Mutating a nanobody against a Listeria metallo-endopeptidase

The surface this nanobody covers is a patchwork of helices and loops, rich in acidic side chains with aromatic and aliphatic ones among them. It belongs to the target, an ImmA/IrrE family metallo-endopeptidase from Listeria monocytogenes.

Target sequence: MEMSEYIQQQIKKLVNIHETRNPFIIAKEKRILVLKEDLGEVYGYYNRVNRIKMIHLNNRFPEERQLFTCAHELCHALIHHDENTPQLSKQTIVSEWKVEKEANYFATQLLIDESHLEHYIDTIDKIISFYGLPEEMKKYL

Starting nanobody: EVQLVESGGGLVQAGESLRLSCAASGSIERMNMVGWYRQPPGKQREGVAAIFIPDLTSYAESVKGRFAISKANAKNTVYLQMNSLRPEDTAVYYCKVRHAGRDYWGQGTQVTVSS

Predicted complex (target, then binder):
């Protein structure tokens, strides 16, 4: 798949450069601001104001959701930076729009580091639970 | 290259507590996983507790509620607080980190719990 090959190459470059899969550290080193605030029902979004890239995370959700959302919006900040991208929410997490599918794939592939193999985690449901991923990410595994 | 040095093991009686430490030579904040494994006598090494990015924790069922993993990023140190120890917790405890796609292990520290 051409899209998934490109995303995997970008992740490989990021991990080599930053020596981490932690999206918060990658964002910091890429000079992307990460703001935590109350966003109601929205998980988060990416925007750019006066050349400053910003990832906004909803502090009302558990840390694992904020982690996934940060990784999802990081894809927008690094790959989709000139595009209007939607807010991430329960409704849009299943979007078939290309940029949202790429961001979901990016987030899932960045966060999975094969640690689950040593814990005998061998079903898709268990992998999702192990990494704290949204249930909807099963189709990217 | 990451070097790991465990400390805090020893001999204790059942019901007592120990705190293990693991000093890392690199930035543990950057590591995808930091954790503790143990090898009981005559058995295979098994996972005990781990912290995944950034602060997701996982525990073996046999230690939930009794053991607590933590880390101090500024000191590059991982801890395992072991409470209400039982004879079956007797093992060599190993620190492990996963960094840049590679696993690094410490030398291990012996924990012996007498009845």
């Amino acid at each position: 798949m051409e899209m998934s090959e490109y995303i995997q190459q970008q992740i490989k470059k990021l991990v080599n450069i930053h020596e981490t899969r932690n999206p918060f550290i990658i964002a910091k080193e890429k000079r992307i601001l990460v703001l935590k605030e109350d966003l109601g029902e929205v998980y988060g979004y990416y925007n750019r104001v006066n050349r400053i890239k910003m990832i906004h995370l909803n502090n009302r959700f558990p840390e694992e959701r904020q982690l996934f959302t940060c990784a999802h919006e990081l894809c927008h900040a690094l790959i989709h930076h000139d595009e209007n991208t939607p807010q991430l929410s329960k409704q849009t997490i299943v979007s078939e729009w290309k940029v949202e599918k790429e961001a979901n794939y990016f987030a899932t592939q960045l966060l999975i580091d094969e640690s689950h193999l040593e814990h005998y985690i061998d079903t898709i449901d268990k992998i999702i639970s192990f990494y704290g991923l949204p249930e909807e990410m099963k189709k990217y595994l | 290259e990451v070097q790991l040095v465990e400390s805090g093991g020893g001999l204790v009686q059942a019901g007592e507590s120990l705190r293990l430490s693991c000093a890392a030579s690199g930035s543990i904040e950057r590591m995808n996983m930091v954790g503790w494994y143990r090898q009981p006598p005559g058995k295979q090494r098994e996972g005990v507790a781990a912290i995944f990015i950034p602060d997701l924790t996982s525990y073996a069922e046999s230690v939930k509620g009794r053991f607590a993993i933590s880390k101090a990023n500024a000191k590059n140190t991982v801890y395992l607080q072991m409470n209400s120890l039982r004879p079956e917790d007797t093992a060599v405890y190993y620190c492990k980190v996963r960094h840049a796609g590679r696993d690094y292990w410490g030398q291990g520290t012996q924990v012996t719990v007498s009845s």

All structures and outcomes here are computed predictions, and none has been checked by experiment. Each round mutates the template, meaning the best design so far, and is compared with it. Numbering runs sequentially along each chain, without an antibody scheme, and mutated residues always belong to the binder.

Problem 1. The starting nanobody has no reliably modelled position on the target, so its contacts are unknown. What does Asn32→Asp in CDR1 do?

Solution. Predicted stability is about the same, and the template stays. Asp32 lies against target Arg21 and hydrogen-bonds to its backbone. No salt bridge appears, which may be why the added charge brings little.

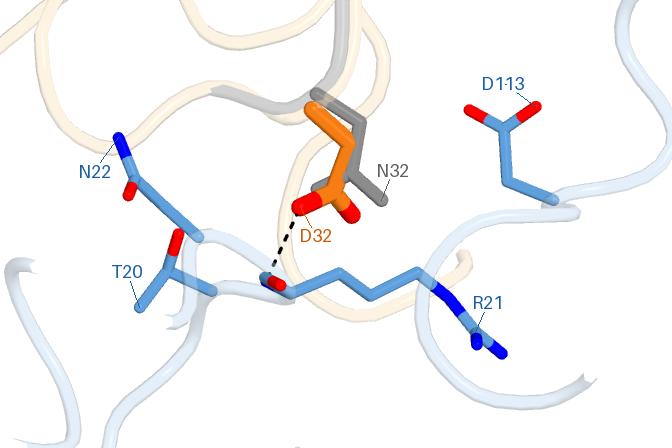
Asn32→Asp, with the old side chain in gray, the new one in orange, and target Thr20, Arg21, Asn22 and Asp113 in blue. Dashes in these pictures mark polar contacts in a single prediction; a bond that most other predictions lack is treated as absent in the text.

Problem 2. What follows from Asn32→Gly/Phe52→Tyr, which removes a side chain in CDR1 and adds a hydroxyl in CDR2?

Solution. The pair leaves predicted stability essentially unchanged and is not kept. Gly32 grazes target Asp113, while Tyr52 rests against target Ser115, His119 and Phe130 and hydrogen-bonds to the histidine. Glycine's flexibility might offset these contacts, but the effects cannot be separated.

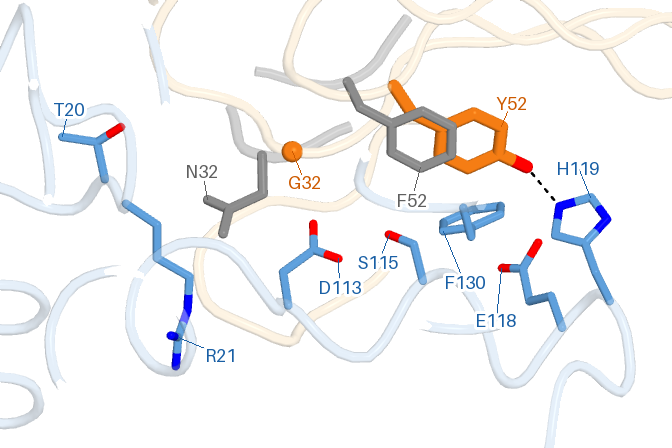
Asn32→Gly/Phe52→Tyr, with target Arg21, Asp113, Ser115, His119 and Phe130.

Problem 3. Arg30→Lys keeps a positive charge in CDR1 on a smaller group. Does the difference matter?

Solution. The mutation is predicted neither to stabilize nor to destabilize the complex appreciably, so Arg30 stays. The binder's placement remains uncertain, leaving no contacts to interpret.

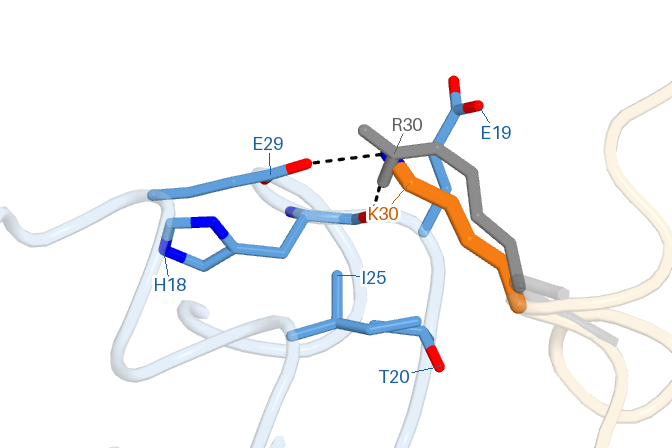
Arg30→Lys, with target His18, Glu19, Thr20, Ile25 and Glu29.

Problem 4. Arg30→Tyr/Arg98→Tyr trades charges in CDR1 and CDR3 for aromatic rings. How does the complex respond?

Solution. It is predicted to be destabilized, and both arginines are retained. No dependable arrangement emerges, though losing positive charge plausibly hurts against an acidic surface.

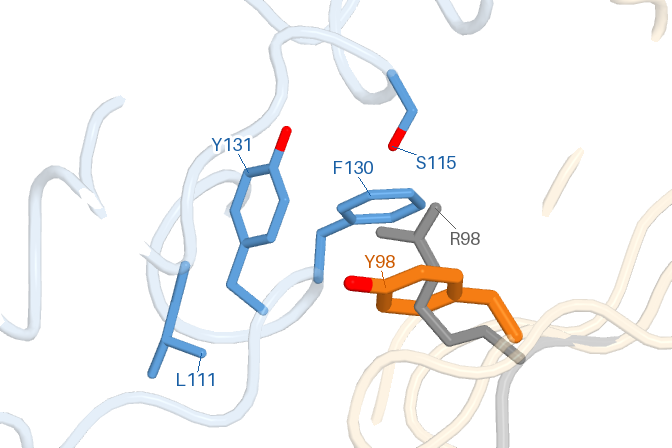
Arg98→Tyr, with the old binder laid onto the new pose and target Leu111, Ser115, Phe130 and Tyr131.

Problem 5. Asn32→Tyr/Leu56→Val enlarges a CDR1 side chain and shortens one in CDR2. What is the effect?

Solution. These mutations are predicted to destabilize the complex and are dropped. With the binding geometry unresolved, contacts cannot say which is responsible.

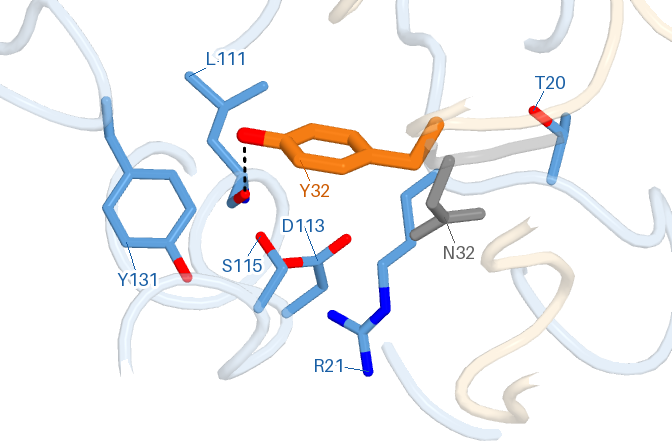
Asn32→Tyr, with target Thr20, Arg21, Leu111, Asp113, Ser115 and Tyr131.

Problem 6. Glu29→Val/Asp103→His removes acidic residues from the binder's CDR1 and CDR3. What happens?

Solution. Destabilization is predicted, so the template stands. The variant has no trustworthy placement to explain this, but simply shedding negative charge does not appear sufficient.

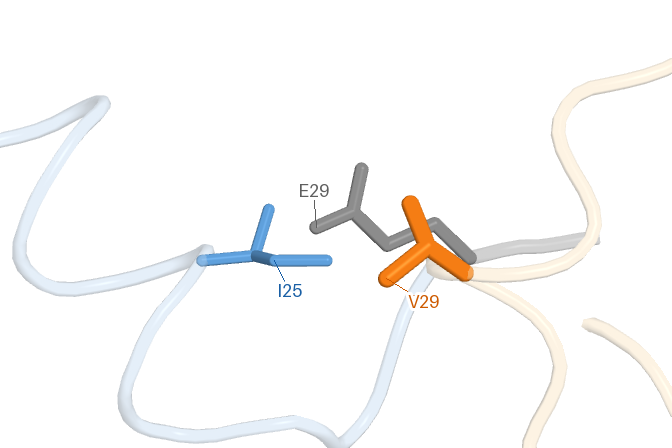
Binder Glu29→Val, with target Ile25.

Problem 7. Val34→Ile/His99→Lys adds a little bulk in CDR1 and a long, positive side chain in CDR3. How does it fare?

Solution. The pair is predicted to stabilize the complex and becomes the template, now with a defined position on the target. Lys99 forms a salt bridge with target Glu19, while Ile34 makes no lasting contact. The bridge is the likelier cause, although Ile34 could help by packing within the nanobody.

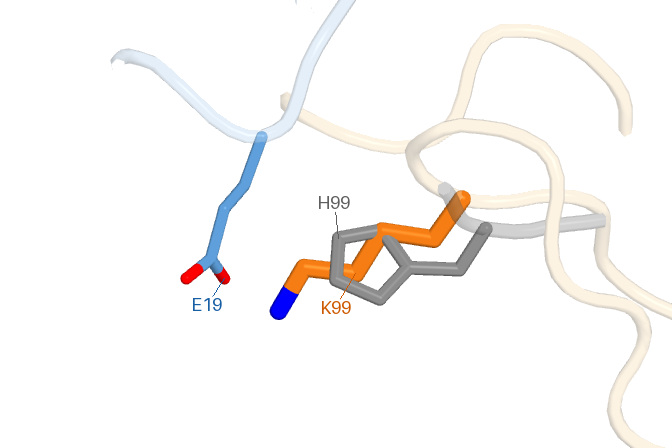
His99→Lys, with target Glu19.

Problem 8. In this template, Ala100 of CDR3 sits against target Glu19. What does Ala100→Phe do?

Solution. It is predicted to destabilize the complex greatly and is discarded. The binder loses its defined placement, perhaps because a ring cannot fit where a methyl group did, next to the Lys99 salt bridge.

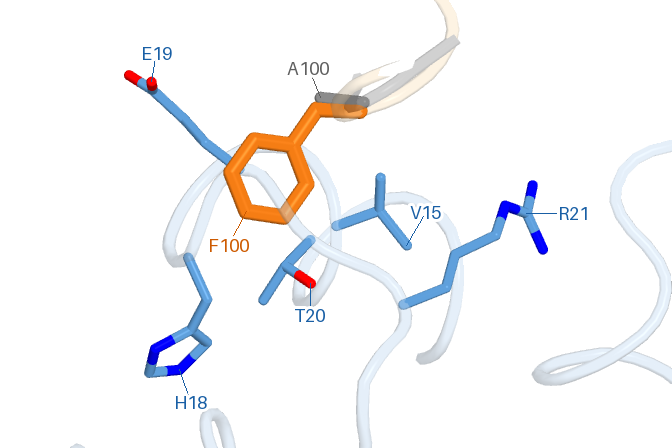
Ala100→Phe, laid onto the earlier design's pose, with target Val15, His18, Glu19, Thr20 and Arg21.

Problem 9. In CDR2, Ile53 touches target Asn22 and Ser58 touches target Phe130. What comes of Ile53→Val/Ser58→Gln?

Solution. The prediction is a destabilized complex, and the template is unchanged. The new contacts are uncertain. Valine may reach less far, or glutamine may crowd the target's ring.

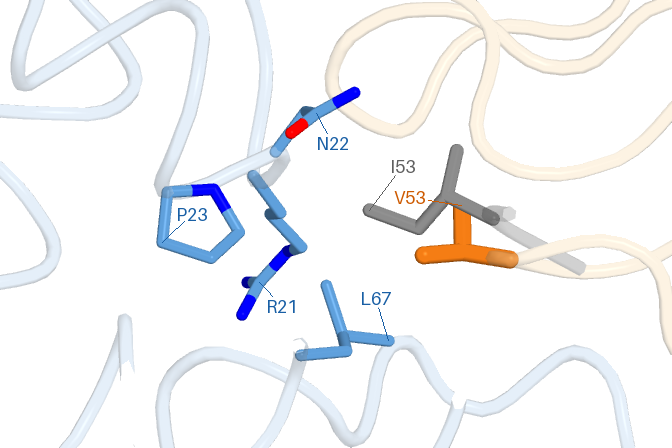
Ile53→Val, with target Arg21, Asn22, Pro23 and Leu67.

Problem 10. Ser58→Asp changes only the residue beside target Phe130. Which way does stability move?

Solution. Aspartate is predicted to destabilize the complex strongly, so serine stays. No reliable pose remains. A carboxylate is probably costly to bury against an aromatic ring, especially on an acidic target.

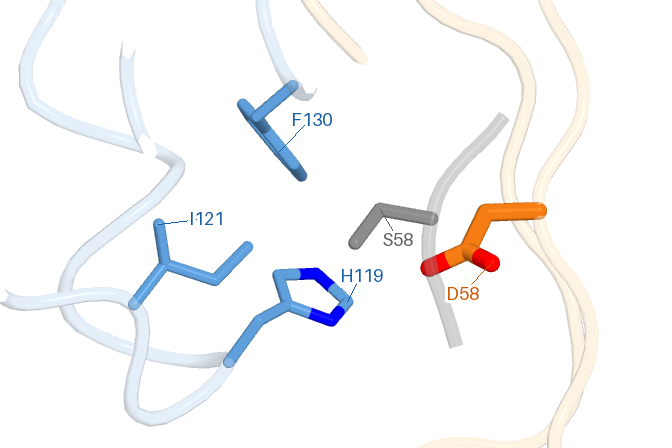
Ser58→Asp, with target His119, Ile121 and Phe130.

Problem 11. Binder Asn32 lies against target Arg21 and hydrogen-bonds to its backbone, while Ser58 meets target Phe130. What about Asn32→Pro/Ser58→Ile?

Solution. A large destabilization is predicted, and neither mutation is kept. The binder's position becomes unclear. Proline cannot donate a hydrogen bond and constrains the loop, and isoleucine may be too bulky; either could be responsible.

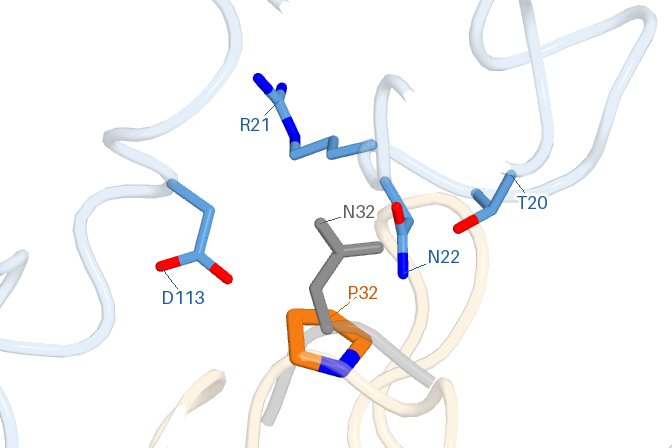
Asn32→Pro, with target Thr20, Arg21, Asn22 and Asp113.

Problem 12. Binder Arg98 leans on target Asp113, hydrogen-bonds to its backbone and to target Ser115, and forms a salt bridge with target Glu118. Ser58 still meets target Phe130. What does Ser58→Thr/Arg98→Leu do?

Solution. Together they are predicted to destabilize the complex severely, and the template holds. The variant cannot be placed reliably. Leucine's side chain can make none of arginine's polar interactions, which makes it the likelier cause.

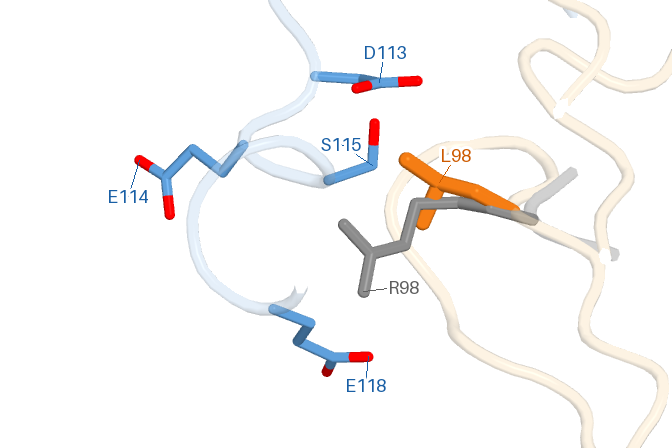
Arg98→Leu, with target Asp113, Glu114, Ser115 and Glu118.

Problem 13. Ala100→Arg puts a positive charge on the residue touching target Glu19. What is the result?

Solution. Arginine is predicted to destabilize the complex, so alanine remains. The geometry is too uncertain to show any new salt bridge. Since phenylalanine also fares poorly here, limited room seems to matter more than charge.

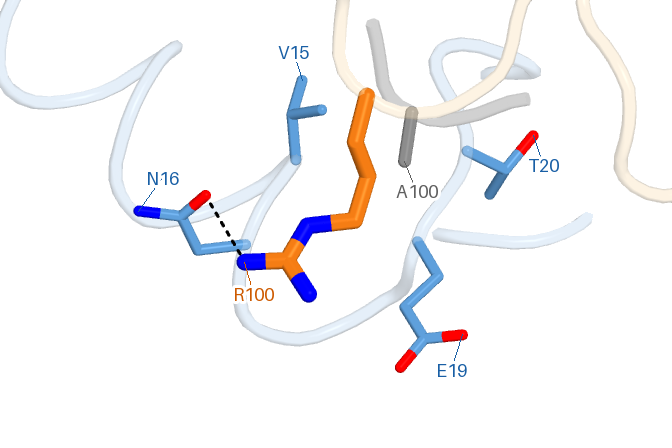
Ala100→Arg, with target Val15, Asn16, Glu19 and Thr20.

Problem 14. Ala50 in CDR2 only brushes target His119. How does Ala50→Thr affect the complex?

Solution. This mutation is predicted to stabilize it greatly and enters the template. Thr50 still makes only glancing contact, but binder Tyr37, in the framework, now presses against target His119. The benefit may be indirect, with the branched side chain adjusting how this face of the nanobody settles on the target.

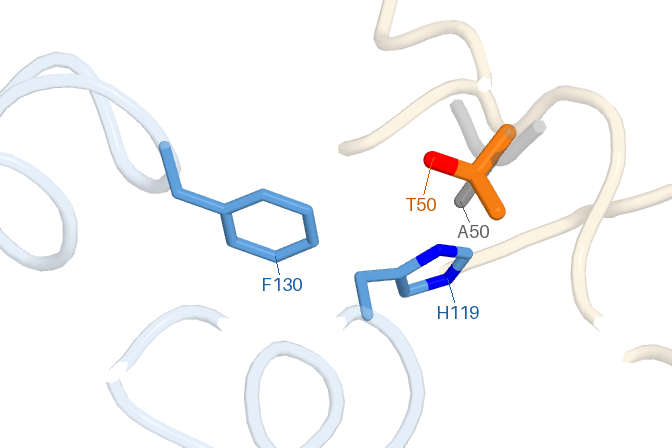
Ala50→Thr, with target His119 and Phe130.

Problem 15. Binder Arg98 now hydrogen-bonds to the backbone of target Asp113 and Glu114, rests on the former, and keeps its salt bridge to target Glu118. Binder Asp103 holds a like charge near that glutamate. What follows from Arg98→Leu/Asp103→Ser?

Solution. The complex is predicted to be strongly destabilized, and the pair is dropped. Leu98 contacts target Asp113 and Ser115, and Ser103 has no steady partner. Binder Lys96 gains contact with target Glu118, while binder Glu29 loses a backbone hydrogen bond to target Asn22. Losing arginine's charge and polar contacts probably outweighs any relief of repulsion.

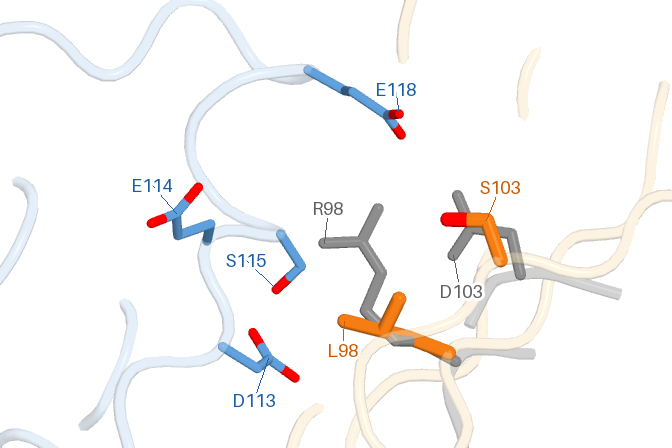
Arg98→Leu/Asp103→Ser, with target Asp113, Glu114, Ser115 and Glu118.

Problem 16. Met33 of CDR1 lies against target Ser115, in the acidic stretch that binder Arg98 engages. What does Met33→Gln/Arg98→Asn do?

Solution. The two amides are predicted to destabilize the complex sharply and are not adopted. No dependable pose survives. Asparagine lacks arginine's charge and reach, and glutamine may pack less well than methionine.

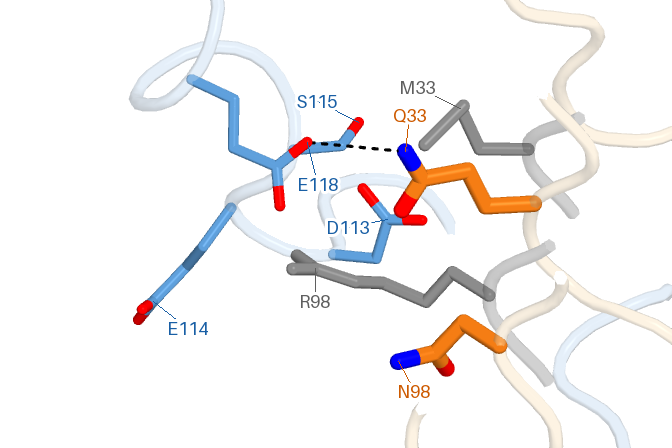
Met33→Gln/Arg98→Asn, with target Asp113, Glu114, Ser115 and Glu118.

Problem 17. Leu56 of CDR2 nestles against target Glu64 and Tyr131. What happens when Leu56→Ile moves its branch point?

Solution. The prediction is a large destabilization, so leucine stays. Ile56 keeps target Glu64 but loses Tyr131. Binder Ile53 and Pro54 also part from target Leu67 and Glu63, respectively, although binder Phe52 gains target Leu111. Branching nearer the backbone seems to shift the whole loop.

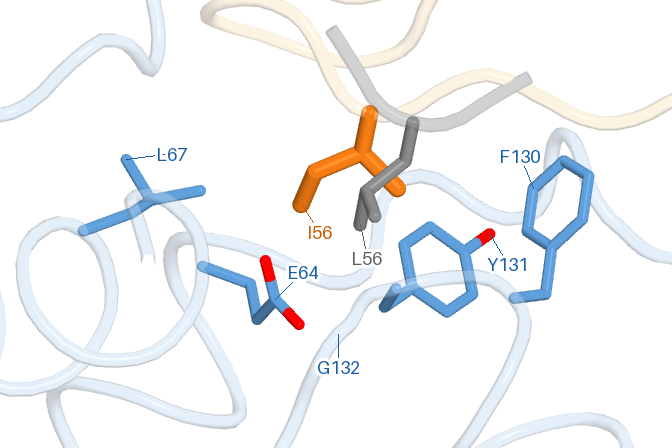
Leu56→Ile, with target Glu64, Leu67, Phe130, Tyr131 and Gly132.

Problem 18. Binder Ser58 has no persistent contact in this template, while Arg98 engages target Asp113, Glu114 and Glu118. How does Ser58→Thr/Arg98→Lys fare?

Solution. The pair is predicted to stabilize the complex and is carried forward. Thr58 reaches target Phe130, and Lys98 lies along target Asp113 and Ser115 without arginine's hydrogen bonds or salt bridge. Threonine's methyl group may improve packing while lysine preserves attraction to the acidic patch, but neither mutation is tested alone.

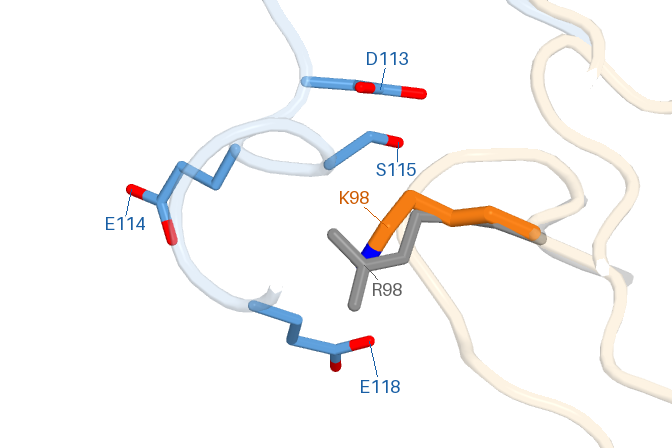
Arg98→Lys, with target Asp113, Glu114, Ser115 and Glu118.

The best design overall carries Val34→Ile/Ala50→Thr/Ser58→Thr/Arg98→Lys/His99→Lys. It is predicted to form a far more stable complex than the starting nanobody, with a confidently modelled interface.

Final sequence: EVQLVESGGGLVQAGESLRLSCAASGSIERMNMIGWYRQPPGKQREGVATIFIPDLTTYAESVKGRFAISKANAKNTVYLQMNSLRPEDTAVYYCKVKKAGRDYWGQGTQVTVSS

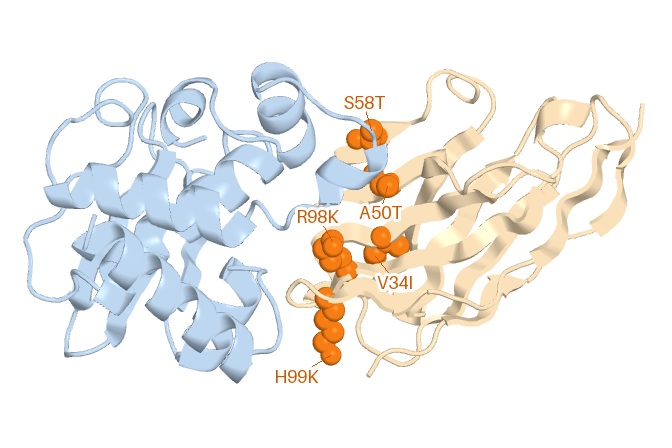
The whole final complex, with the target pale blue, the binder pale orange, and side chains that differ from the start as orange spheres.

Against this target, the predictions favor positive charge at particular CDR3 positions. Binder Lys99 pairs with target Glu19, binder Lys96 pairs with target Glu118, and position 98 takes lysine or arginine beside target Asp113. Every neutral replacement at 98 fares poorly, although always alongside another mutation. Leucine there can touch the same residues as lysine, which suggests that charge matters.

In CDR2 the predictions favor close fit. Thr50 is the one gain traced to a single mutation, and it accompanies binder Tyr37 settling on target His119. Binder Ile53 and Pro54 cover target Leu67, Leu56 spans target Glu64 and Tyr131, and a small, uncharged Thr58 meets target Phe130. CDR1 adds polar anchors, with Arg30 forming a salt bridge to target Glu29, and binder Glu29 and Asn32 hydrogen-bonding to target Asn22.

The changes to avoid, by these predictions, are a large side chain at binder position 100, aspartate at 58, isoleucine at 56 and, most likely, loss of the positive charge at 98.